# Nanobody contacts along the helices of UPF0342 protein CN497_20185

A lone phenylalanine sits among glutamines and aliphatic side chains at the largely helical site examined here, on UPF0342 protein CN497_20185 from Bacillaceae. All structures, and all gains and losses in binding, were computed rather than measured.

Target sequence: MDVNLYNMTHDFERVLRRSNEFKSLKNIYREVNADPETKKLFNKFHNLQIELQNKQMTGQKIMRDEIEEVQKIGEVVQKNEIIVRLTEAEQRMNILIMELSKIITKPLQELYGKFEER

Starting nanobody: EVQLLESGGGEVQPGGSLRLSCAASGFDFLLYVMSWYRQAPGKQREWVSYINPFGRPSYAESVKGRFTISRDNAKNTLYLQMSSLRAEDTAVYYCAKSKNPFNLVALILNIDVWGQGTLVTVKP

Backbone model:
Amino acid sequence: MDVNLYNMTHDFERVLRRSNEFKSLKNIYREVNADPETKKLFNKFHNLQIELQNKQMTGQKIMRDEIEEVQKIGEVVQKNEIIVRLTEAEQRMNILIMELSKIITKPLQELYGKFEER
Amino acid sequence: EVQLLESGGGEVQPGGSLRLSCAASGFDFLLYVMSWYRQAPGKQREWVSYINPFGRPSYAESVKGRFTISRDNAKNTLYLQMSSLRAEDTAVYYCAKSKNPFNLVALILNIDVWGQGTLVTVKP
């Protein structure tokens, strides 16, 4: 039997897209986009995150009034029921990805662990 | 220079309690998701809990109801209150900083700084 890592990886992608974790995440994103108030809030929060990430990357200081603005928006964001469910779905997806990563990296961890034990 | 310094580890009996602390410096602590991880002897490091910049926590199923994560943004300190400790909680506990500011969820693949760890031993 010929095994091609790229063919196996494409099969893996198809199965992942059908997982309960991915379906749940996809459905919650649809709910965010379907509710105008939630969409507006999510986009405003997201744009601020990008702005702060850009400042971090370019070494610019994050000013106190920027921190206060994000804190105000973040308080509203984390109370939104749809966004709360989104963060829960994201965490389940993160756990799945972590478990899969452990399996994929296990051969290298075993190889390198034998060198350290020598 | 970003630094995370854990403390509060030690030996306890089953059913006991400990409070871990993590003193953070060198970054705007209040902007980041902060996490606790643990590594038992012979096992891979596993996620325990995180708390987002706004104080909302999340817990691994194995510790729900027994562990409480909290943060004091004024003191740049992360806490883990552990109660009802069991033998399987024996591990080195690590404080961790997420890479990007203002995430609501700790992306497990996105930790950029780890502490050196503090040992928790639950004796039989």

Numbering runs sequentially along each chain and follows no antibody scheme. In the starting model, binder Phe54 in CDR2 and Leu104 in CDR3 both lay against that phenylalanine, target Phe45. CDR3 stretched from target Leu52 to Met98, and the framework reached target Gln91, Ile95 and Lys102. Each candidate mutated the binder and was compared with the parent sequence, the best design up to that point.

## The surface around target Phe45

In the variant taking CDR3 Leu104 to Thr, the predicted interaction was weakened. Leucine had rested against target Phe45 and Thr87, whereas threonine only grazed target Glu90 and Asn94 in a shifted pose. The shorter, more polar side chain probably could not cover the aromatic ring.

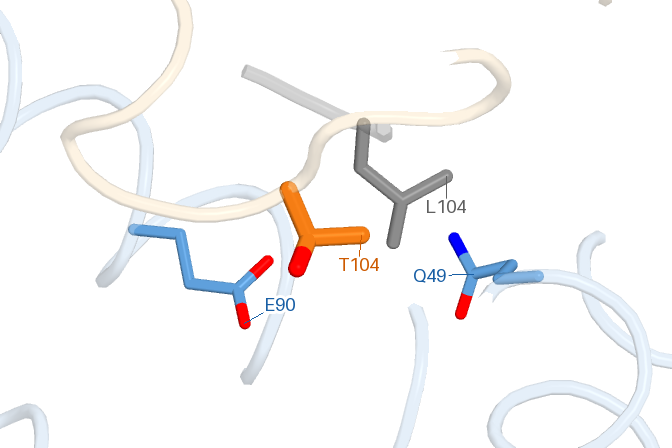
Leu104 to Thr near target Gln49 and Glu90, with the old binder laid onto the new pose, the old side chain gray, the new one orange and target residues blue. These views use one predicted model apiece and draw its polar contacts as dashes; the text counts only contacts that most of the models share.

Modelling Phe54 to Asp in CDR2 suggested far poorer binding. The ring had contacted target Phe45, Gln71, Gly74 and Gln78, and the candidate could not be placed reliably. A small, charged group is likely a poor substitute on this uncharged patch.

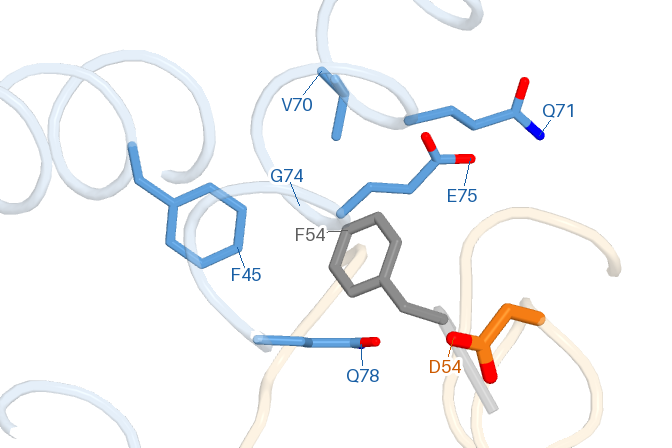
Phe54 to Asp, with target Phe45, Val70, Gln71, Gly74, Glu75 and Gln78.

With Asp28 to Ala in CDR1, Phe54 to Tyr, Leu104 to Gly and Val105 to Phe in place, the binder was predicted to fall far below the parent sequence. No dependable pose emerged. Both partners of target Phe45 had changed, a plausible cause, although no single mutation could be blamed.

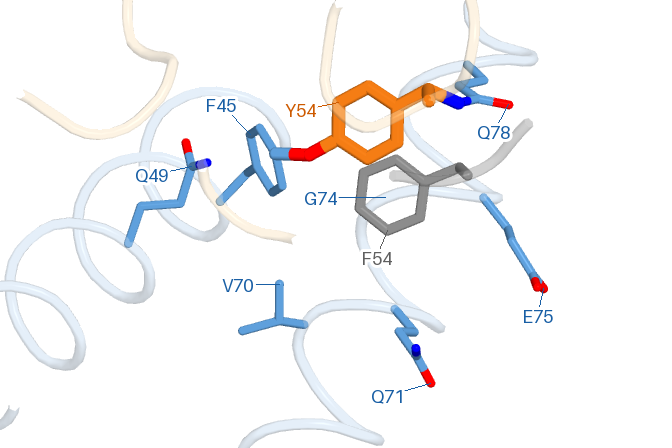
Phe54 to Tyr, with target Phe45, Gln49, Val70, Gln71, Gly74, Glu75 and Gln78.

Pro101 to Val with Phe102 to Leu, both in CDR3, was favorable for predicted binding, and this candidate became the parent sequence. Valine stayed against target Leu52 and Gln53 and added a backbone hydrogen bond to Gln53. Leucine gave up target Leu52 but packed against Phe45, Leu48, Gln49 and Val70, keeping the backbone bond to Gln49. Removing the rigid proline and bulky ring together may have let the loop seat better.

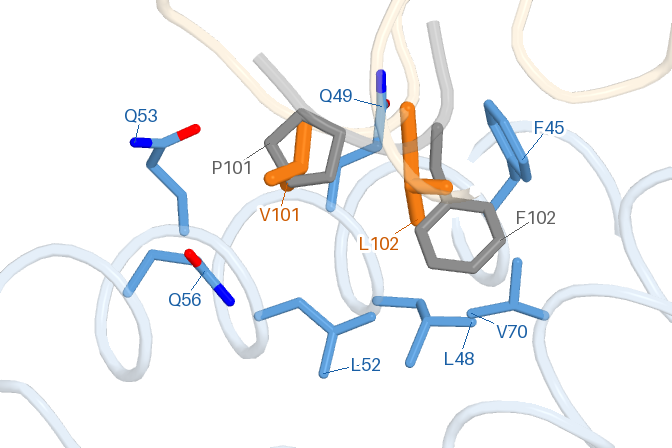
Pro101 to Val and Phe102 to Leu, with target Phe45, Leu48, Gln49, Leu52, Gln53, Gln56 and Val70.

## The helix from target Thr87 to Lys102

Leu107 to Asn in CDR3 improved computed binding and was carried forward. Leucine had simply leaned on target Asn94, while asparagine kept that contact and added a hydrogen bond. Pairing one amide with another probably suited this polar spot.

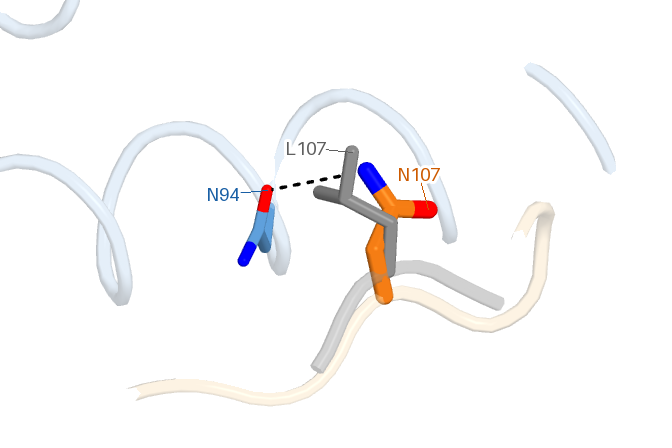
Leu107 to Asn, with target Asn94.

Against the parent sequence, Asp28 to Pro in CDR1 with Asn52 to Tyr in CDR2 was predicted to be far worse. Position 28 traded the hydrogen bond it now made to target Gln56 for contact with Ile62. Position 52 moved from the edge of target Gln78 onto Gln91. The pose shifted and binder Gln44 lost target Lys102, so the new contacts may have cost the wider fit.

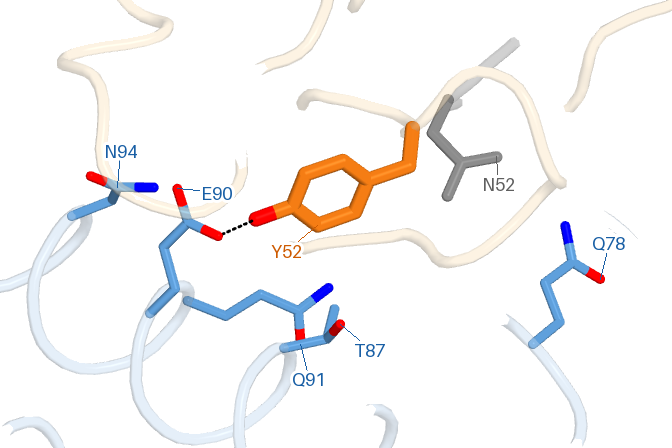
Asn52 to Tyr, with target Gln78, Thr87, Glu90, Gln91 and Asn94.

In the variant combining Asp28 to Leu with the CDR3 mutations Ser98 to Asp, Val105 to Ser and Ile108 to Glu, the modelled interaction was strengthened. All four entered the parent sequence. Isoleucine had hardly reached target Met98, but glutamate lay against it and formed a salt bridge with target Lys102.

Binder Leu28 gave up the bond to target Gln56, binder Ser105 touched only lightly where valine had packed against target Thr87 and Glu90, and binder Asp98 made no steady contact. Elsewhere, binder Arg45 and Ala106 gained backbone hydrogen bonds to target Lys102 and Gln91, respectively. The charge pair is an attractive explanation, but it was not tested alone.

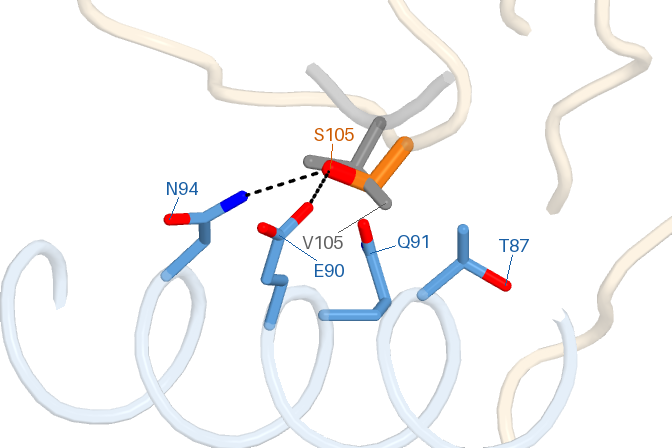
Val105 to Ser, with target Thr87, Glu90, Gln91 and Asn94.

Modelling Phe54 to Met with Glu108 to Tyr suggested much poorer binding. Methionine retained target Phe45 and Gln78 but left Val70 and Gly74, and tyrosine settled on target Ile97 as the pose moved. Losing the ring at 54, the salt bridge or both could have been responsible.

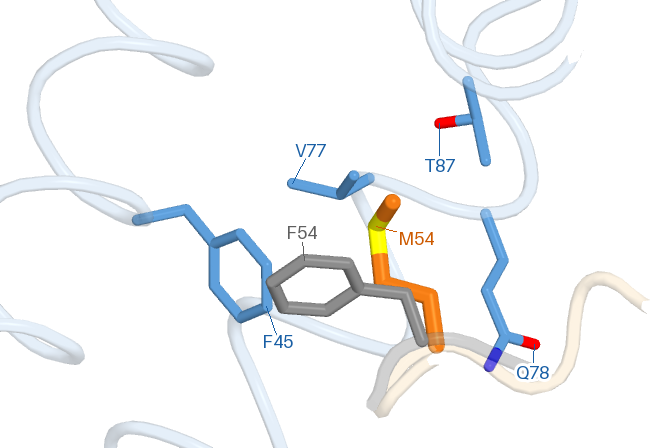
Phe54 to Met, with target Phe45, Val77, Gln78 and Thr87, the old binder overlaid on the new pose.

With Asn107 to Leu and Glu108 to Trp in place, the binder was expected to trail the parent sequence by a wide margin. Leucine spread over target Glu90, Met93 and Asn94, but tryptophan merely brushed Glu90. The extra packing apparently could not replace glutamate's hold on target Met98 and Lys102.

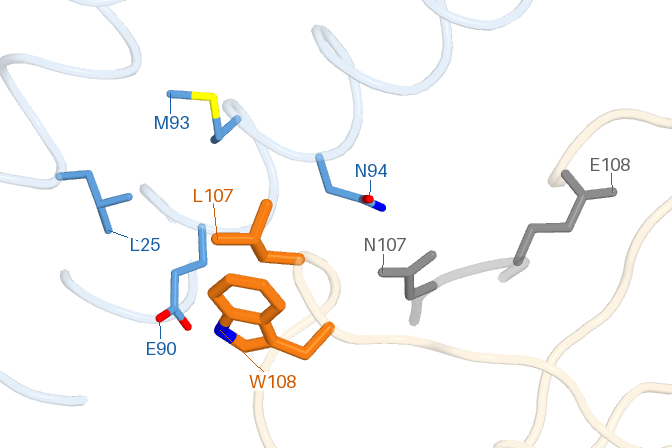
Asn107 to Leu and Glu108 to Trp, with target Leu25, Glu90, Met93 and Asn94, the old binder overlaid on the new pose.

## The CDR1 edge and the CDR3 flank

Tyr32 to Asn in CDR1, Arg56 to Tyr in CDR2, Leu104 to Glu and Glu108 to Phe were together strongly unfavorable for predicted binding. The original residues had engaged target Gln56, Val84, Phe45 and Lys102, respectively. The candidate had no trustworthy pose, perhaps because so many parts of the interface changed at once.

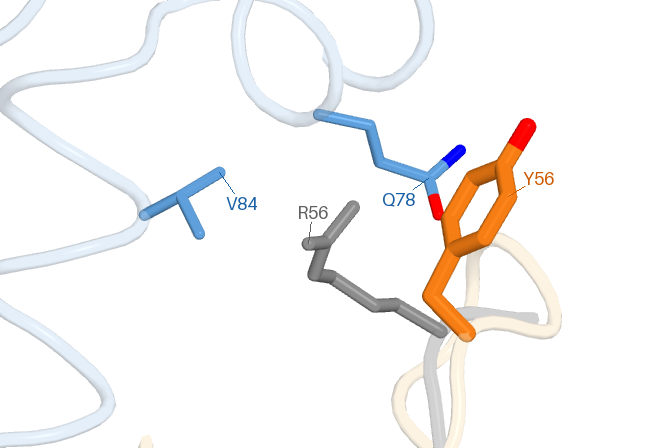
Arg56 to Tyr, with target Gln78 and Val84, the variant overlaid on the earlier pose.

With Leu31 to Ile in CDR1, Gly55 to Asn in CDR2, and Asn103 to Tyr and Glu108 to Met in CDR3, computed binding deteriorated. Position 31 moved from target Val70 to Gln56, while 55 and 103 made little contact before or after. Methionine kept target Met98 but could not form the salt bridge, consistent with a role for charge at 108.

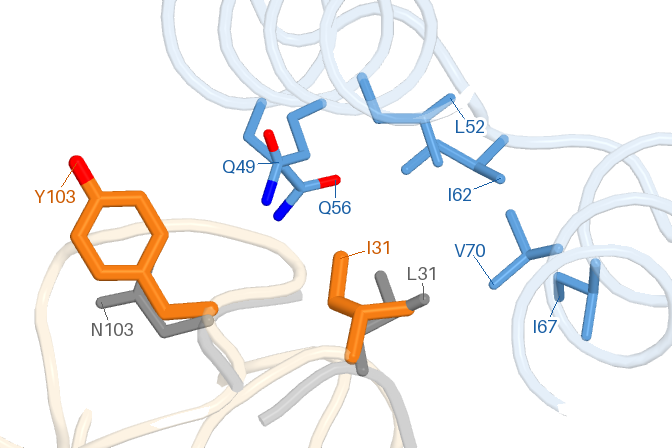
Leu31 to Ile and Asn103 to Tyr, with target Gln49, Leu52, Gln56, Ile62, Ile67 and Val70.

Leu31 to Lys with Ser105 to Asn came out far worse than the parent sequence in the prediction. Its placement was uncertain. Lysine may have put a charge against nonpolar target Val70, or asparagine may have crowded the helix near target Gln91 that serine had skimmed.

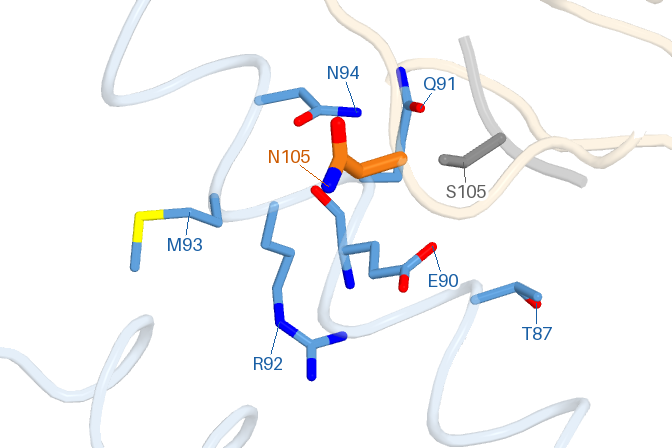
Ser105 to Asn, with target Thr87, Glu90, Gln91, Arg92, Met93 and Asn94, the variant overlaid on the earlier pose.

In the variant pairing Asn107 to Leu with Glu108 to Pro, the predicted interaction was greatly weakened. Leucine made a backbone hydrogen bond to target Asn94, but proline met target Ile97 instead of Met98 and Lys102. The pose shifted and framework Gln44 and Arg45 also lost that lysine, suggesting that this end of the interface had loosened.

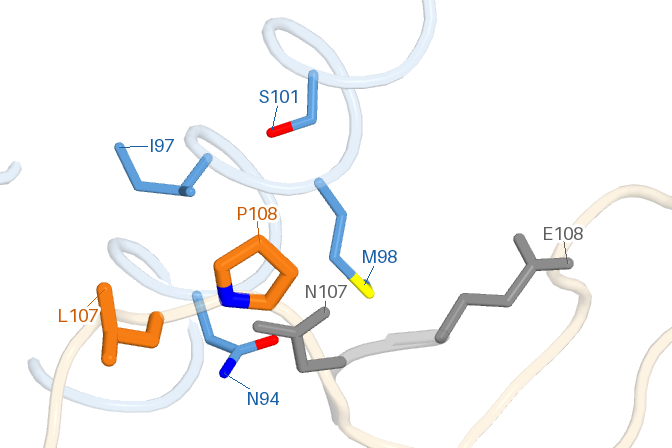
Asn107 to Leu and Glu108 to Pro, with target Asn94, Ile97, Met98 and Ser101, the old binder overlaid on the new pose.

Modelling Asn107 to Tyr alone suggested poorer binding. Tyrosine kept target Asn94 and added Ile97 and Met98, so the contacts did not explain the loss. Since asparagine had also beaten leucine, the position seemed to prefer a small polar residue.

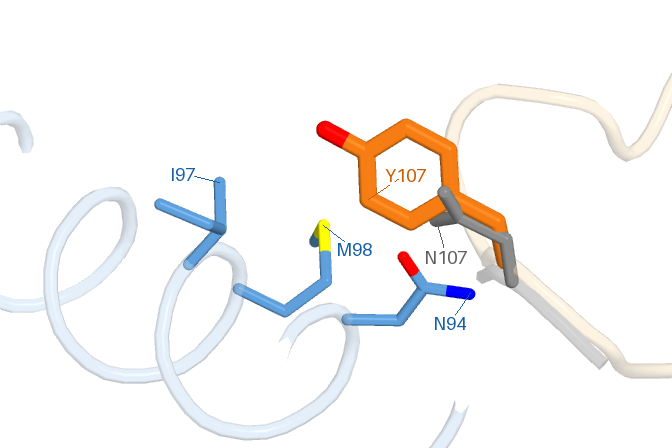
Asn107 to Tyr, with target Asn94, Ile97 and Met98.

With Leu30 to Ile in CDR1, Tyr50 to Phe in CDR2, Leu102 to Asn and Glu108 to Leu, the binder was predicted to underperform the parent sequence badly. In a shifted pose, position 30 left target Ile67 for Val70 and Gln71, and position 50 added target Met98. Binder Asn102 only grazed target Gln49, abandoning the nonpolar patch beside it, and the salt bridge at 108 disappeared. Either loss could have mattered.

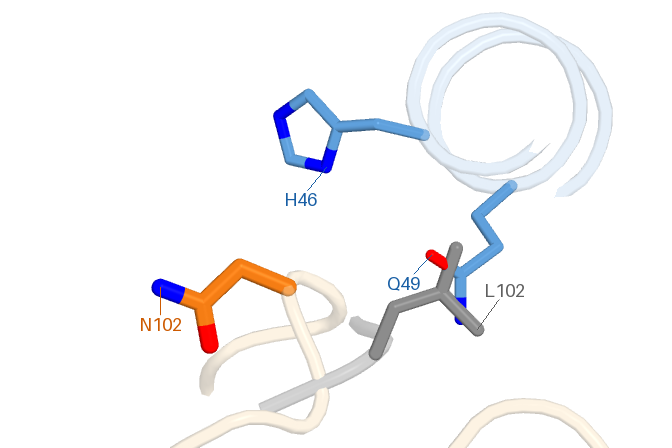
Leu102 to Asn, with target His46 and Gln49, the old binder overlaid on the new pose.

## The patches at target Val70 and Met98

Leu31 to Asp with Val101 to Ile was unfavorable for modelled binding. Aspartate exchanged target Val70 for a salt bridge with Arg64 and a hydrogen bond to Gln71, and isoleucine added a backbone bond to target Gln56. However, binder Leu30, Phe54 and Leu102 lost target Ile67, Val70 and Phe45, respectively. The new polar bonds apparently did not repay that nonpolar packing.

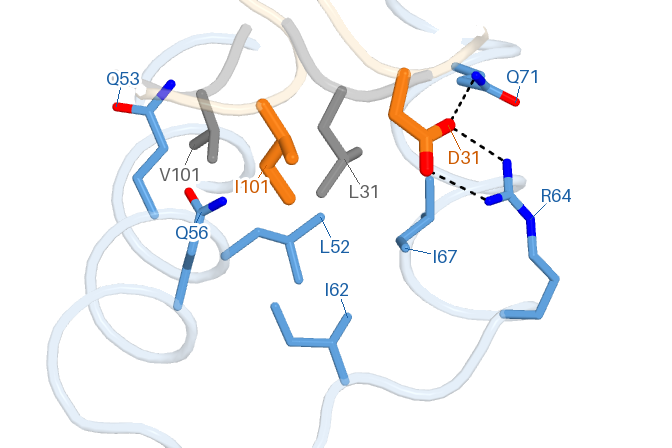
Leu31 to Asp and Val101 to Ile, with target Leu52, Gln53, Gln56, Ile62, Arg64, Ile67 and Gln71.

Phe54 to His made computed binding deteriorate sharply. Histidine lay against target Gln71, Gly74, Glu75 and Gln78 but lost Phe45, Val70 and the backbone bond to Gln78. A ring alone was seemingly insufficient if it was smaller and more polar.

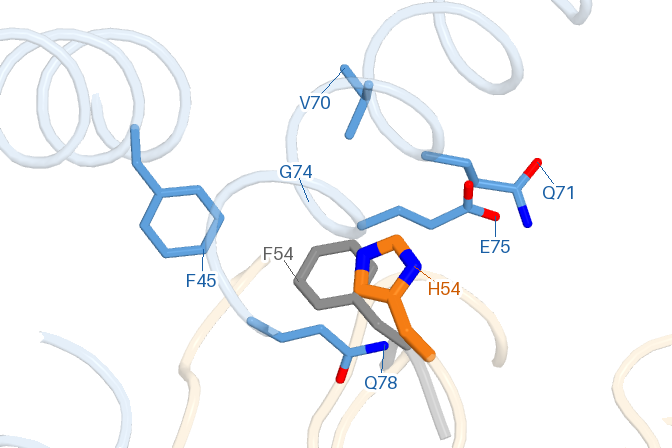
Phe54 to His, with target Phe45, Val70, Gln71, Gly74, Glu75 and Gln78.

Relative to the parent sequence, the CDR3 set Asn107 to Leu, Glu108 to Trp, Leu109 to Ala and Ile111 to Leu was predicted to be far worse. Binder positions 107 to 109 had held target Asn94, Met98 and Lys102, while 111 had no steady partner. In the shifted pose none of the four kept a stable contact, suggesting that this stretch had disengaged.

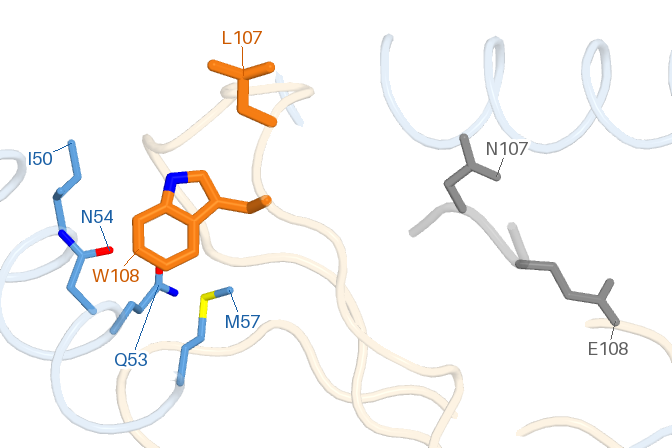
Asn107 to Leu and Glu108 to Trp, with target Ile50, Gln53, Asn54 and Met57, the old binder overlaid on the new pose.

## The whole interface

The best design carried Asp28 to Leu, Ser98 to Asp, Pro101 to Val, Phe102 to Leu, Val105 to Ser, Leu107 to Asn and Ile108 to Glu. It was predicted to bind far better than the start, with a confidently modelled interface.

Final sequence: EVQLLESGGGEVQPGGSLRLSCAASGFLFLLYVMSWYRQAPGKQREWVSYINPFGRPSYAESVKGRFTISRDNAKNTLYLQMSSLRAEDTAVYYCAKDKNVLNLSANELNIDVWGQGTLVTVKP

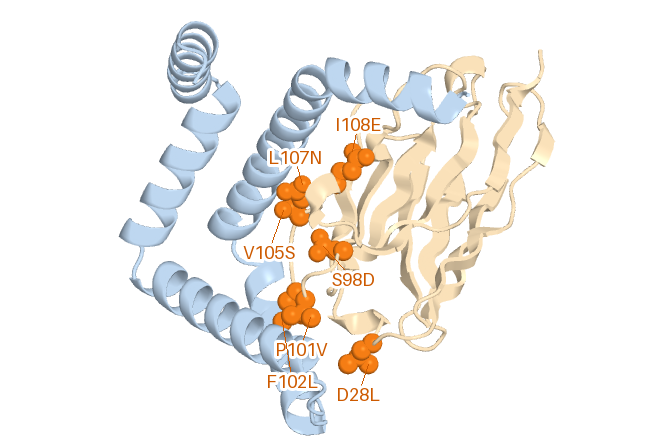
The final complex, with the target pale blue, the binder pale orange and side chains that differ from the start as orange spheres.

The predictions favored nonpolar cover around target Phe45 and Val70, supplied by binder Phe54, Leu102 and Leu104 and flanked by Leu30, Leu31 and Val101. Single mutations supported phenylalanine at 54 and leucine at 104, whereas Val101 and Leu102 were gained only as a pair. Along target Asn94 to Lys102, the predictions favored a small amide at binder position 107 and glutamate at 108. Every candidate that replaced this glutamate fared worse, though each also carried other mutations.

The models argued against small or polar residues facing target Phe45, bulky residues at binder position 107, and combinations that pulled the framework away from target Lys102. Added contacts did not reliably improve predicted binding, particularly when they displaced existing packing.